Side-chain swaps at the interface of a minibinder and a bacterial glyoxalase

The starting design is a 92-residue minibinder that sits with its third and fourth helices, and the loop between them, against a loop-rich patch of a bacterial glyoxalase.

Target sequence: MSLSITDLKAYVPAQDFEVSKGFYQAMGFALSEGWGGTADFEMNGQRFRLQNYYVKDWAENFMMVIGVPDIEAWHQRAKEVVASGRYAPARYMPPEPVDDSSVLHVWDPCGVLLIFVQ

Starting design: GKVTREELVQAFKALIEAFNEMGIESETMDKIVAYAEKLEKGELSKEEMEELEALLKELFEEIKKYPKPMSPTFLFSLNRAGELLSQYIKQQ

The two are predicted to dock like this:
């Protein structure tokens, strides 16, 4: 019998829980509220858990690589989310080539790095 | 799934153990321990369970201000105990 898993979920830090929660909703992830200090986010069966706890070094060294089929759609979404001003200091860098891929860097409000790859 | 009292008690035991390993003193945690003992005996009213849930939230706000990071085990255990307690209260 080969090894299997049924779920995998990273705990993602948040400094201002409500601001971070709003950021991920605005980026298009579906929210399921958790008890007091967590919120579950999902898209196409990919899940993570936002945790209302912040250590600077944890957030600054946290990154997720997110494979996407349409990086320009994500670029436009990130641009809109950042331009709203509601999730400062969230920011992004436009897509750029890296090897055979296109890469979009997006930082959430507390410095967590989302690396979208097409 | 339906939360049993035994599952809830085990979640609180894990929380208490993880907290004690950090060597921190907390009046809020002392109160949580007292309520957890009553829960294990089946002596906690619904109102007392709601008070216990409020204590967990109070503890969470307290540890966010602590100058050193909490262990990941403690953070997981606190969340787990809160989730199970919230579900258990709704079953009452």
């Amino acid at each position: 019998m080969s090894l299997s898993i049924t779920d995998l979920k990273a705990y993602v830090p948040a400094q201002d829980f409500e601001v971070s929660k709003g950021f991920y909703q605005a980026m298009g992830f579906a929210l399921s509220e958790g008890w007091g200090g967590t919120a579950d986010f999902e898209m196409n069966g990919q899940r993570f858990r936002l945790q209302n706890y912040y250590v600077k070094d944890w957030a600054e060294n946290f990154m997720m690589v997110i494979g996407v089929p349409d990086i320009e759609a994500w670029h436009q979404r990130a641009k809109e989310v950042v331009a709203s001003g509601r999730y400062a200091p969230a920011r992004y860098m436009p897509p750029e080539p890296v090897d055979d891929s296109s890469v979009l860097h997006v930082w959430d409000p507390c410095g967590v790095l989302l690396i979208f790859v097409q | 799934g339906k939360v049993t009292r035994e599952e809830l008690v085990q979640a609180f035991k894990a929380l208490i153990e993880a907290f004690n390993e950090m060597g921190i003193e907390s009046e809020t945690m002392d109160k949580i321990v007292a309520y957890a003992e009553k829960l294990e005996k089946g002596e906690l009213s619904k109102e007392e369970m709601e008070e216990l849930e409020a204590l967990l939230k109070e503890l969470f706000e307290e540890i966010k201000k602590y100058p050193k990071p909490m262990s990941p085990t403690f953070l997981f255990s606190l969340n787990r105990a809160g989730e199970l307690l919230s579900q258990y209260i709704k079953q009452q």

At one end of the site, target W35 is surrounded by binder E53, L56 and K57 from helix 3 and G82 and E83 from helix 4. At the other, target Y53, V55 and W58 meet binder I63, P69, M70 and L75. Elsewhere, binder F60 lies against target G37 and N52, binder N79 hydrogen-bonds to target T38, and binder F76 rests on target Y11. All complexes described here are predictions, and effects on binding come from scoring those models rather than from measurement. Each step makes one swap in the current lead, the best design up to that point.

The first step, E83L in helix 4, is expected to reduce affinity greatly. The glutamate lies against target W35 and forms a salt bridge with target R49, whereas the leucine variant cannot be placed reliably on the target. Leucine offers no partner for the arginine's charge, which may matter in the starting arrangement.

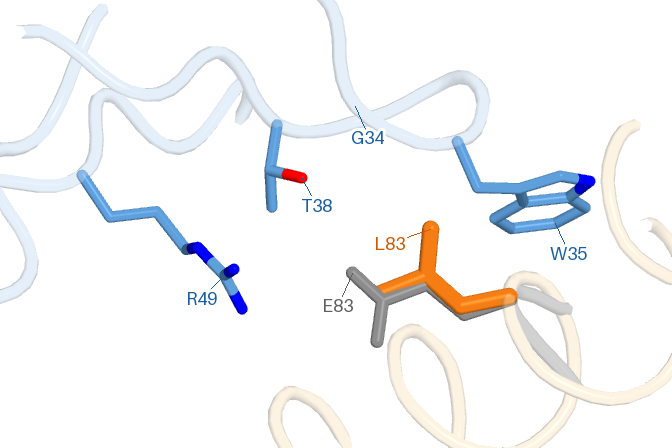
E83L overlaid on the earlier pose, with the old side chain in gray, the new one in orange, and target G34, W35, T38 and R49 in blue. Here and below, any dashes link polar atoms that lie close in one sampled model; some don't hold up in repeat predictions, and the text doesn't count them.

With K68I, in the binder's connecting loop, predicted affinity is much lower. The lysine only grazes target Y53, yet the isoleucine variant has no dependable bound position. So slight a contact does not explain the loss, though a branched, nonpolar residue could disturb the loop.

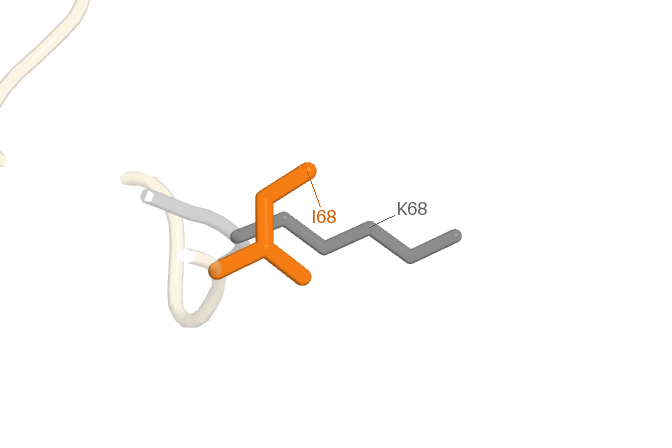
K68I overlaid on the earlier pose, with no target residue near enough to be drawn.

L78A, in helix 4, is far inferior by the score. The leucine is only at the margin of target W35, but trimming it to a methyl group leaves the placement of the binder uncertain. Its bulk may support the helices that surround the tryptophan.

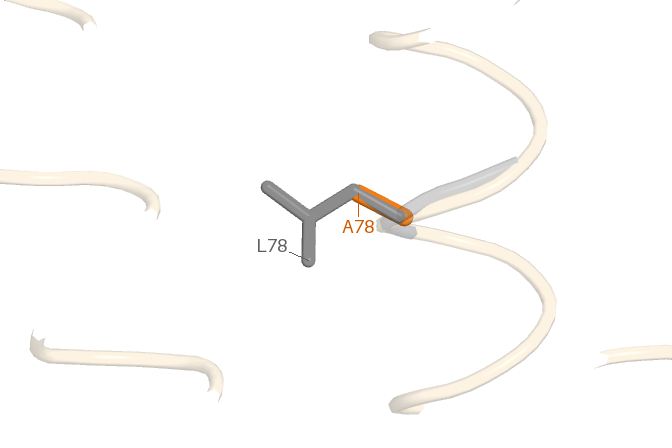
L78A overlaid on the earlier pose, with no target residue within drawing range.

Returning to position 83 with E83R makes the modelled interaction much weaker. The glutamate's contacts with target W35 and R49 give way to a complex with no settled geometry. Repulsion between the new arginine and target R49 is plausible, but since leucine also fares badly, the simpler inference is that the starting design depends on the acid.

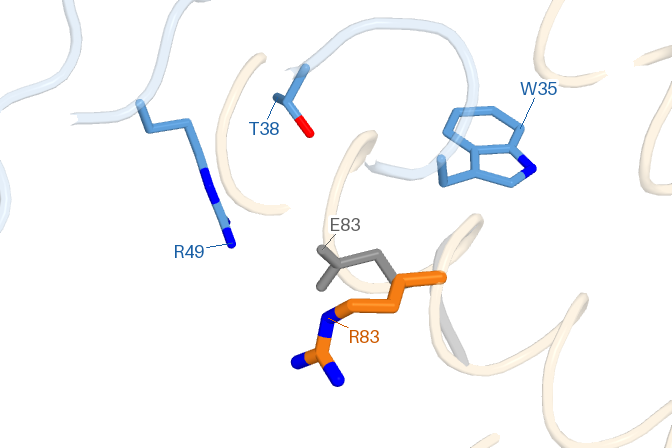
E83R overlaid on the earlier pose, beside target W35, T38 and R49.

K64D, in helix 3, is computed to be strongly unfavorable. The lysine brushes target N52 and Y53, and with aspartate no convincing complex emerges. The swap shortens the side chain, reverses its charge and suits a helix less well, and the contacts cannot separate these effects.

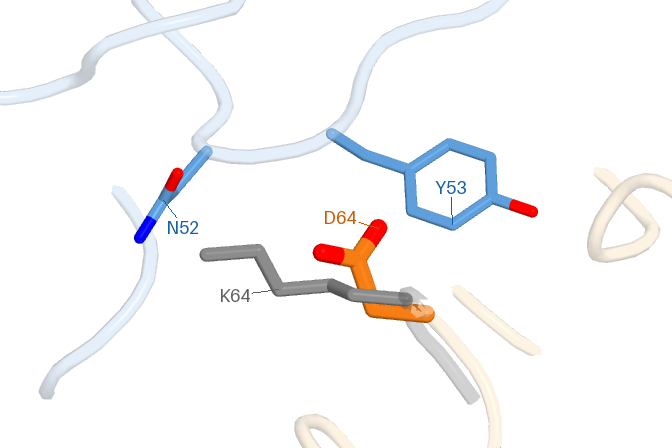
K64D overlaid on the earlier pose, near target N52 and Y53.

F60L, also in helix 3, is expected to enhance affinity, and the variant becomes the current lead. Where phenylalanine lies against target G37 and N52, leucine meets target W35. Binder L78 now closes on that tryptophan too and binder N79 hydrogen-bonds to it, while binder E53 loses its hold on it and binder F76 eases away from target Y11. The smaller side chain seems to let the tryptophan settle among leucines, which suit its broad nonpolar face.

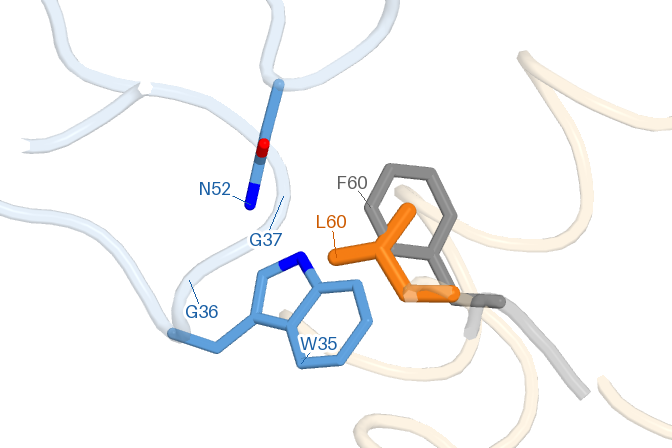
F60L with target W35, G36, G37 and N52.

Predicted affinity is far lower after G82Y in helix 4. In the current lead the glycine makes only glancing contact with target W35, and the tyrosine variant finds no reliable position. The absence of a side chain probably leaves room for the target's loop, which a large ring would crowd.

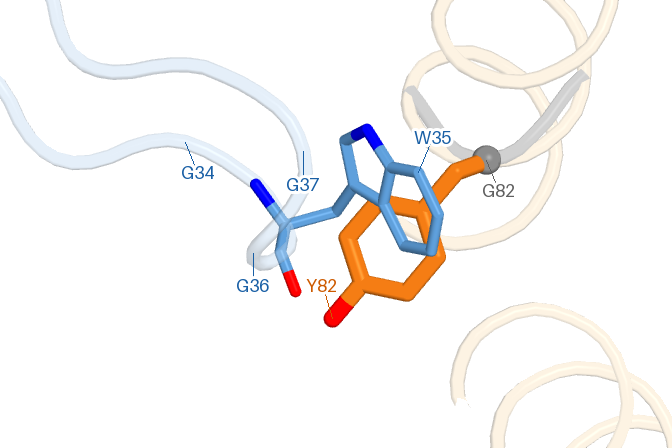
G82Y overlaid on the earlier pose, with target G34, W35, G36 and G37.

E53D, in helix 3, is superior by the score and is carried forward with F60L. The glutamate by now only skims target W35, and the aspartate, with the same charge on a shorter arm, has no consistent contact with the target. The contacts do not account for the gain.

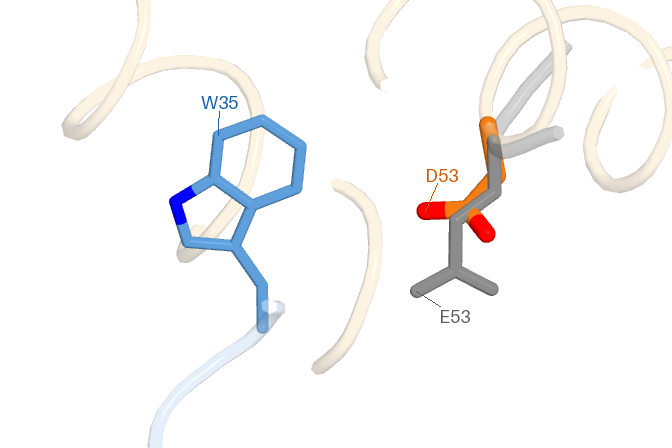
E53D with target W35.

The modelled interaction gets weaker with L75R in helix 4. Like leucine, arginine rests on target Y53 and W58, and it adds a hydrogen bond to target Q51, while binder P69 gains contact with target W58. A likely reading is that holding a charged group beside this aromatic patch costs more than the new contacts return. Leucine stays.

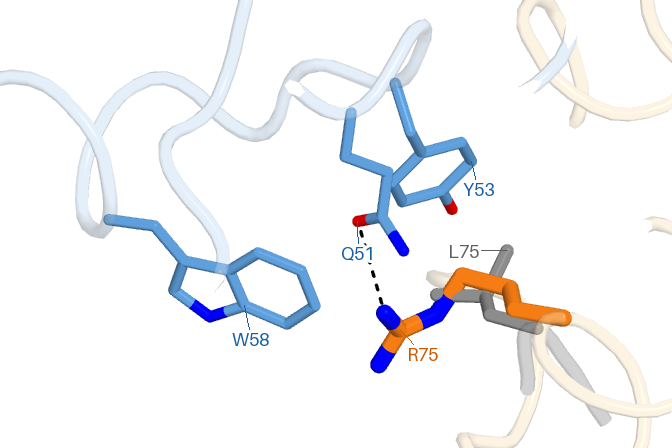
L75R with target Q51, Y53 and W58.

M70V, in the connecting loop, is computed to be favorable and joins the current lead. Both residues lie against target Y53 and hydrogen-bond to it through the backbone. Further along, binder N79 exchanges a backbone hydrogen bond to target W35 for close packing against it. With the local contacts unchanged, the cause is uncertain, although the less flexible valine may hold the loop more steadily.

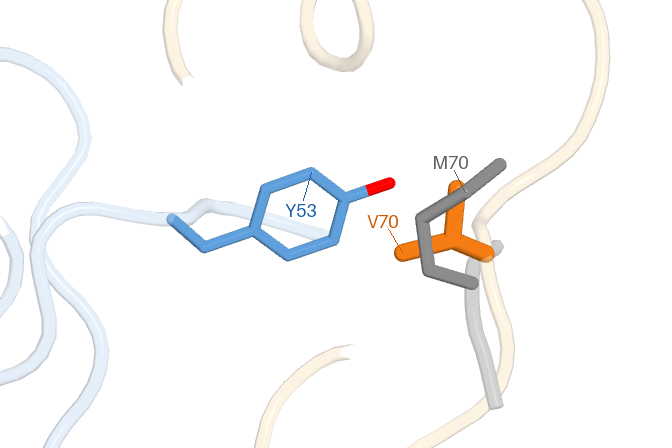
M70V with target Y53.

K64L is expected to reduce affinity sharply. In the current lead this helix 3 lysine lies along target N52 and hydrogen-bonds to it, and with leucine the binder's placement becomes unreliable. Leucine suits a helix well, so the loss points toward the lysine's reach and charged tip.

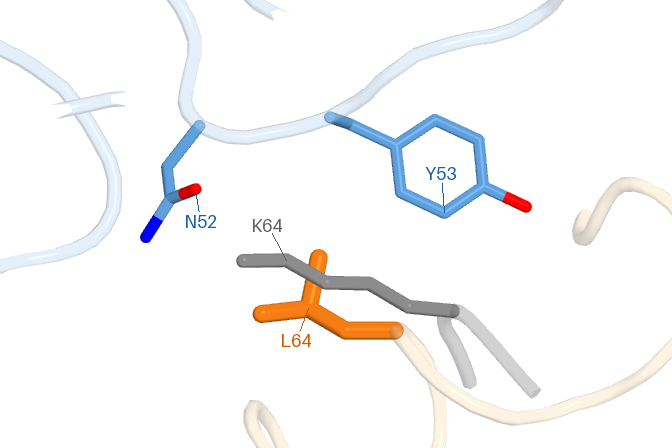
K64L with target N52 and Y53.

G82M is inferior by the score. Glycine is only just in touch with target W35, whereas methionine presses on target G36. Binder P69, F76 and N79 gain contacts with target W58, W35 and G36, respectively, but binder L56 and K57 lose theirs with target W35, including a hydrogen bond from the lysine to its backbone. As with tyrosine, bulk here appears to crowd the target's loop, in this case drawing the tryptophan away from helix 3.

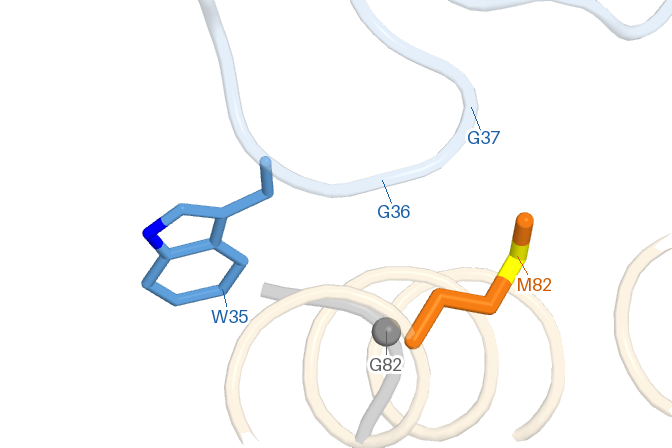
G82M with target W35, G36 and G37.

With K64T, the modelled interaction gets much weaker. Threonine comes only within grazing distance of target N52 and Y53, and the lysine's hydrogen bond to the asparagine is gone. Binder N79 meanwhile gains a hydrogen bond to target T38 and stops packing against target W35. A polar group on so short a side chain apparently cannot stand in for lysine.

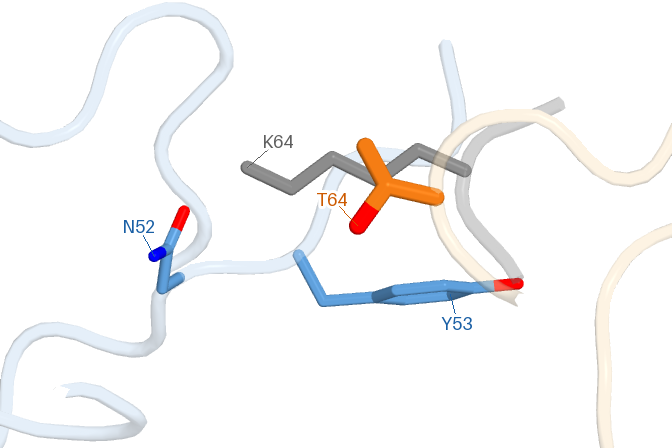
K64T with target N52 and Y53.

L56Y, in helix 3, gives a far lower predicted affinity. Tyrosine still lies against target W35, as leucine does, but binder K57 and L78 lose their packing on that residue, and the lysine's hydrogen bond to its backbone disappears. The larger ring seems to keep its own contact at the expense of its neighbors.

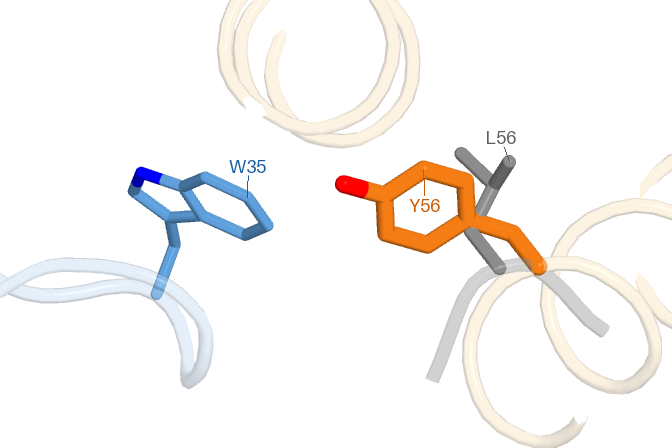
L56Y with target W35.

Predicted affinity is higher with P72Q in helix 4, and this swap is kept. Glutamine preserves the proline's contact with target W58 and adds a hydrogen bond to target Q51, which proline's side chain cannot make. Binder D53 now hydrogen-bonds to target W35, and binder N79 moves from that tryptophan to target G37, lying against it and bonding to its backbone. The new bond to target Q51 and this rearrangement may both contribute. The salt bridge from binder E83 to target R49 is lost, so that pairing appears dispensable in this arrangement.

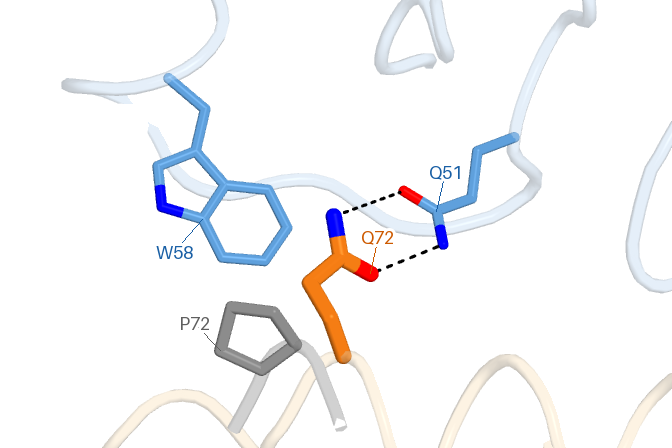
P72Q with target Q51 and W58.

L78R is computed to be highly unfavorable. The helix 4 leucine sits against target W35, whereas arginine hydrogen-bonds to the backbone of target G36 and the whole binder shifts. Binder D53, L56 and K57 let go of the tryptophan, and binder F76 and N79 meet it instead. Together with the alanine result, this suggests that position 78 needs both bulk and nonpolar character.

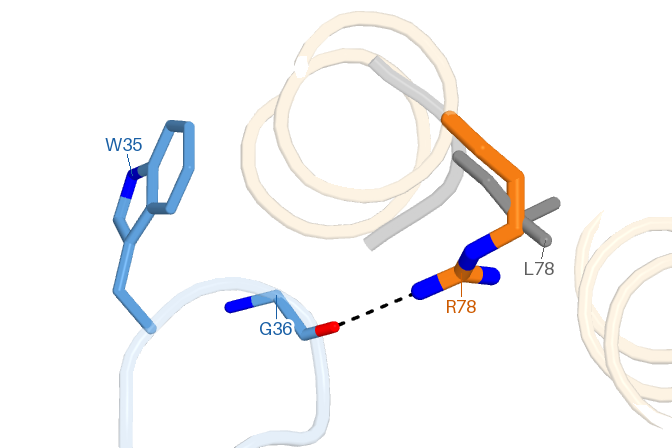
L78R with target W35 and G36.

F76Y, in helix 4, leaves predicted affinity essentially unchanged, and the current lead keeps phenylalanine. Either ring only brushes target Y11, so the added hydroxyl presumably has little to engage or obstruct.

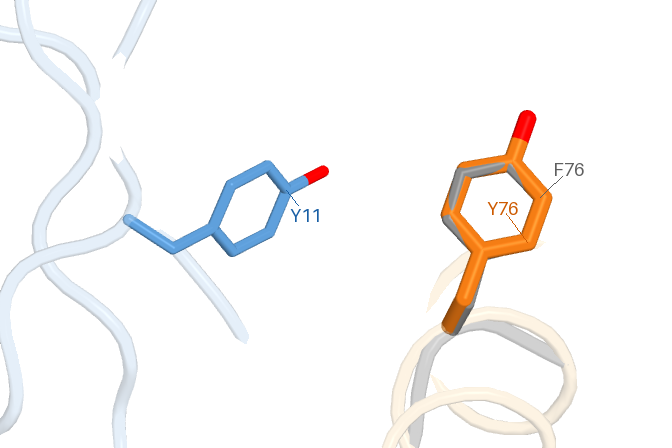
F76Y with target Y11.

Q72E is expected to reduce affinity. Glutamate stays against target W58 but loses the hydrogen bond to target Q51. Binder D53 loses its bond to target W35, binder N79 returns from target G37 to the tryptophan, binder L60 reaches target N52, and the salt bridge from binder E83 to target R49 re-forms. Since glutamine and glutamate are nearly the same shape, the neutral amide and its ability to donate a hydrogen bond probably make the difference.

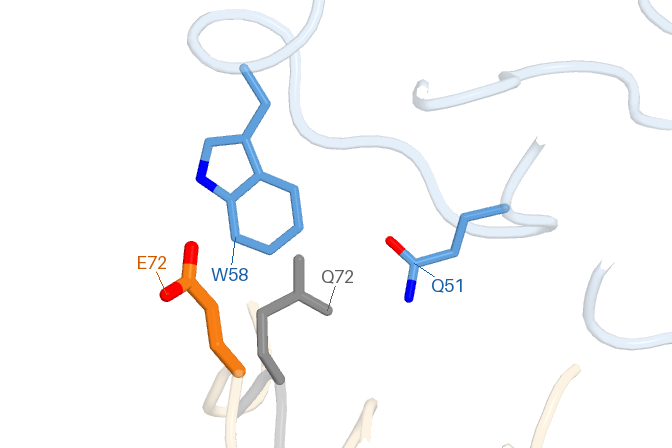
Q72E with target Q51 and W58.

By the score, K64E is far inferior to the current lead. Glutamate still hydrogen-bonds to target N52 but lacks the lysine's packing against target N52 and Y53. Binder Q72 loses its bond to target Q51 and binder N79 leaves target G37, although binder E83 regains its salt bridge to target R49. A hydrogen bond from position 64 thus seems insufficient without the lysine's long aliphatic stem, its positive charge, or both.

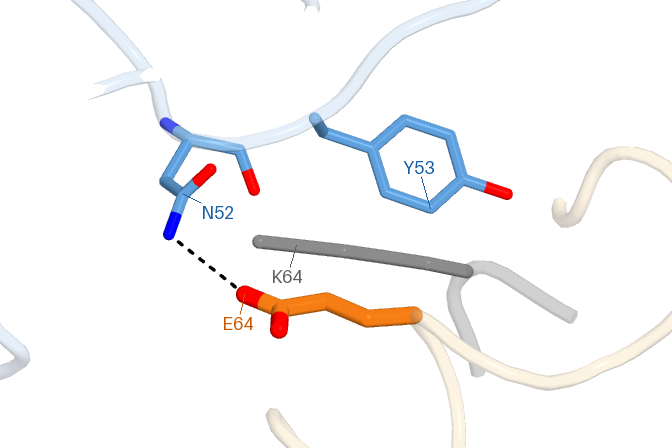
K64E with target N52 and Y53.

The best design overall carries E53D, F60L, M70V and P72Q. Its predicted affinity is far higher than that of the starting design, and its interface is modelled with confidence.

Final design: GKVTREELVQAFKALIEAFNEMGIESETMDKIVAYAEKLEKGELSKEEMEELDALLKELLEEIKKYPKPVSQTFLFSLNRAGELLSQYIKQQ

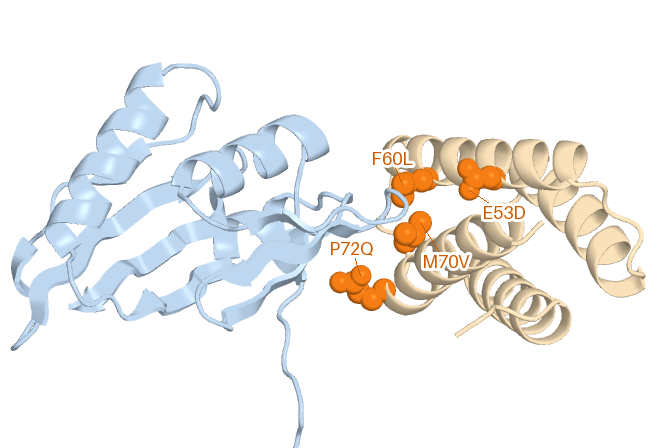
The whole final complex, with the target in pale blue, the binder in pale orange, and the side chains that differ from the start as orange spheres.

The predictions favor a binder that encloses target W35 in aliphatic side chains of moderate size: leucines at binder positions 56, 60 and 78, helped by K57, with a short acid at 53 supplying a hydrogen bond. Aromatic rings at 56 or 60 do less well than leucine, as do alanine and arginine at 78. Glycine is preferred to bulky residues at binder position 82, and N79 provides polar contacts to target G37 and T38. Binder E83 is best retained on the evidence of the starting design, even though its salt bridge is absent from the final model.

Around target Y53, V55 and W58, the predictions favor a nonpolar surface made of binder I63, P69, V70 and L75, with the backbone at 70 bonded to the tyrosine. Beside it they favor particular polar side chains: lysine at binder position 64 for target N52 and Y53, and glutamine at 72 for target Q51 and W58. Binder position 76 accepts either phenylalanine or tyrosine. The swaps to avoid on this side are a short, acidic or nonpolar residue at 64, isoleucine in place of the loop lysine at 68, an acid at 72 and arginine at 75. Across the site, an added contact is seldom computed to help when it loosens the packing around the target's aromatic residues.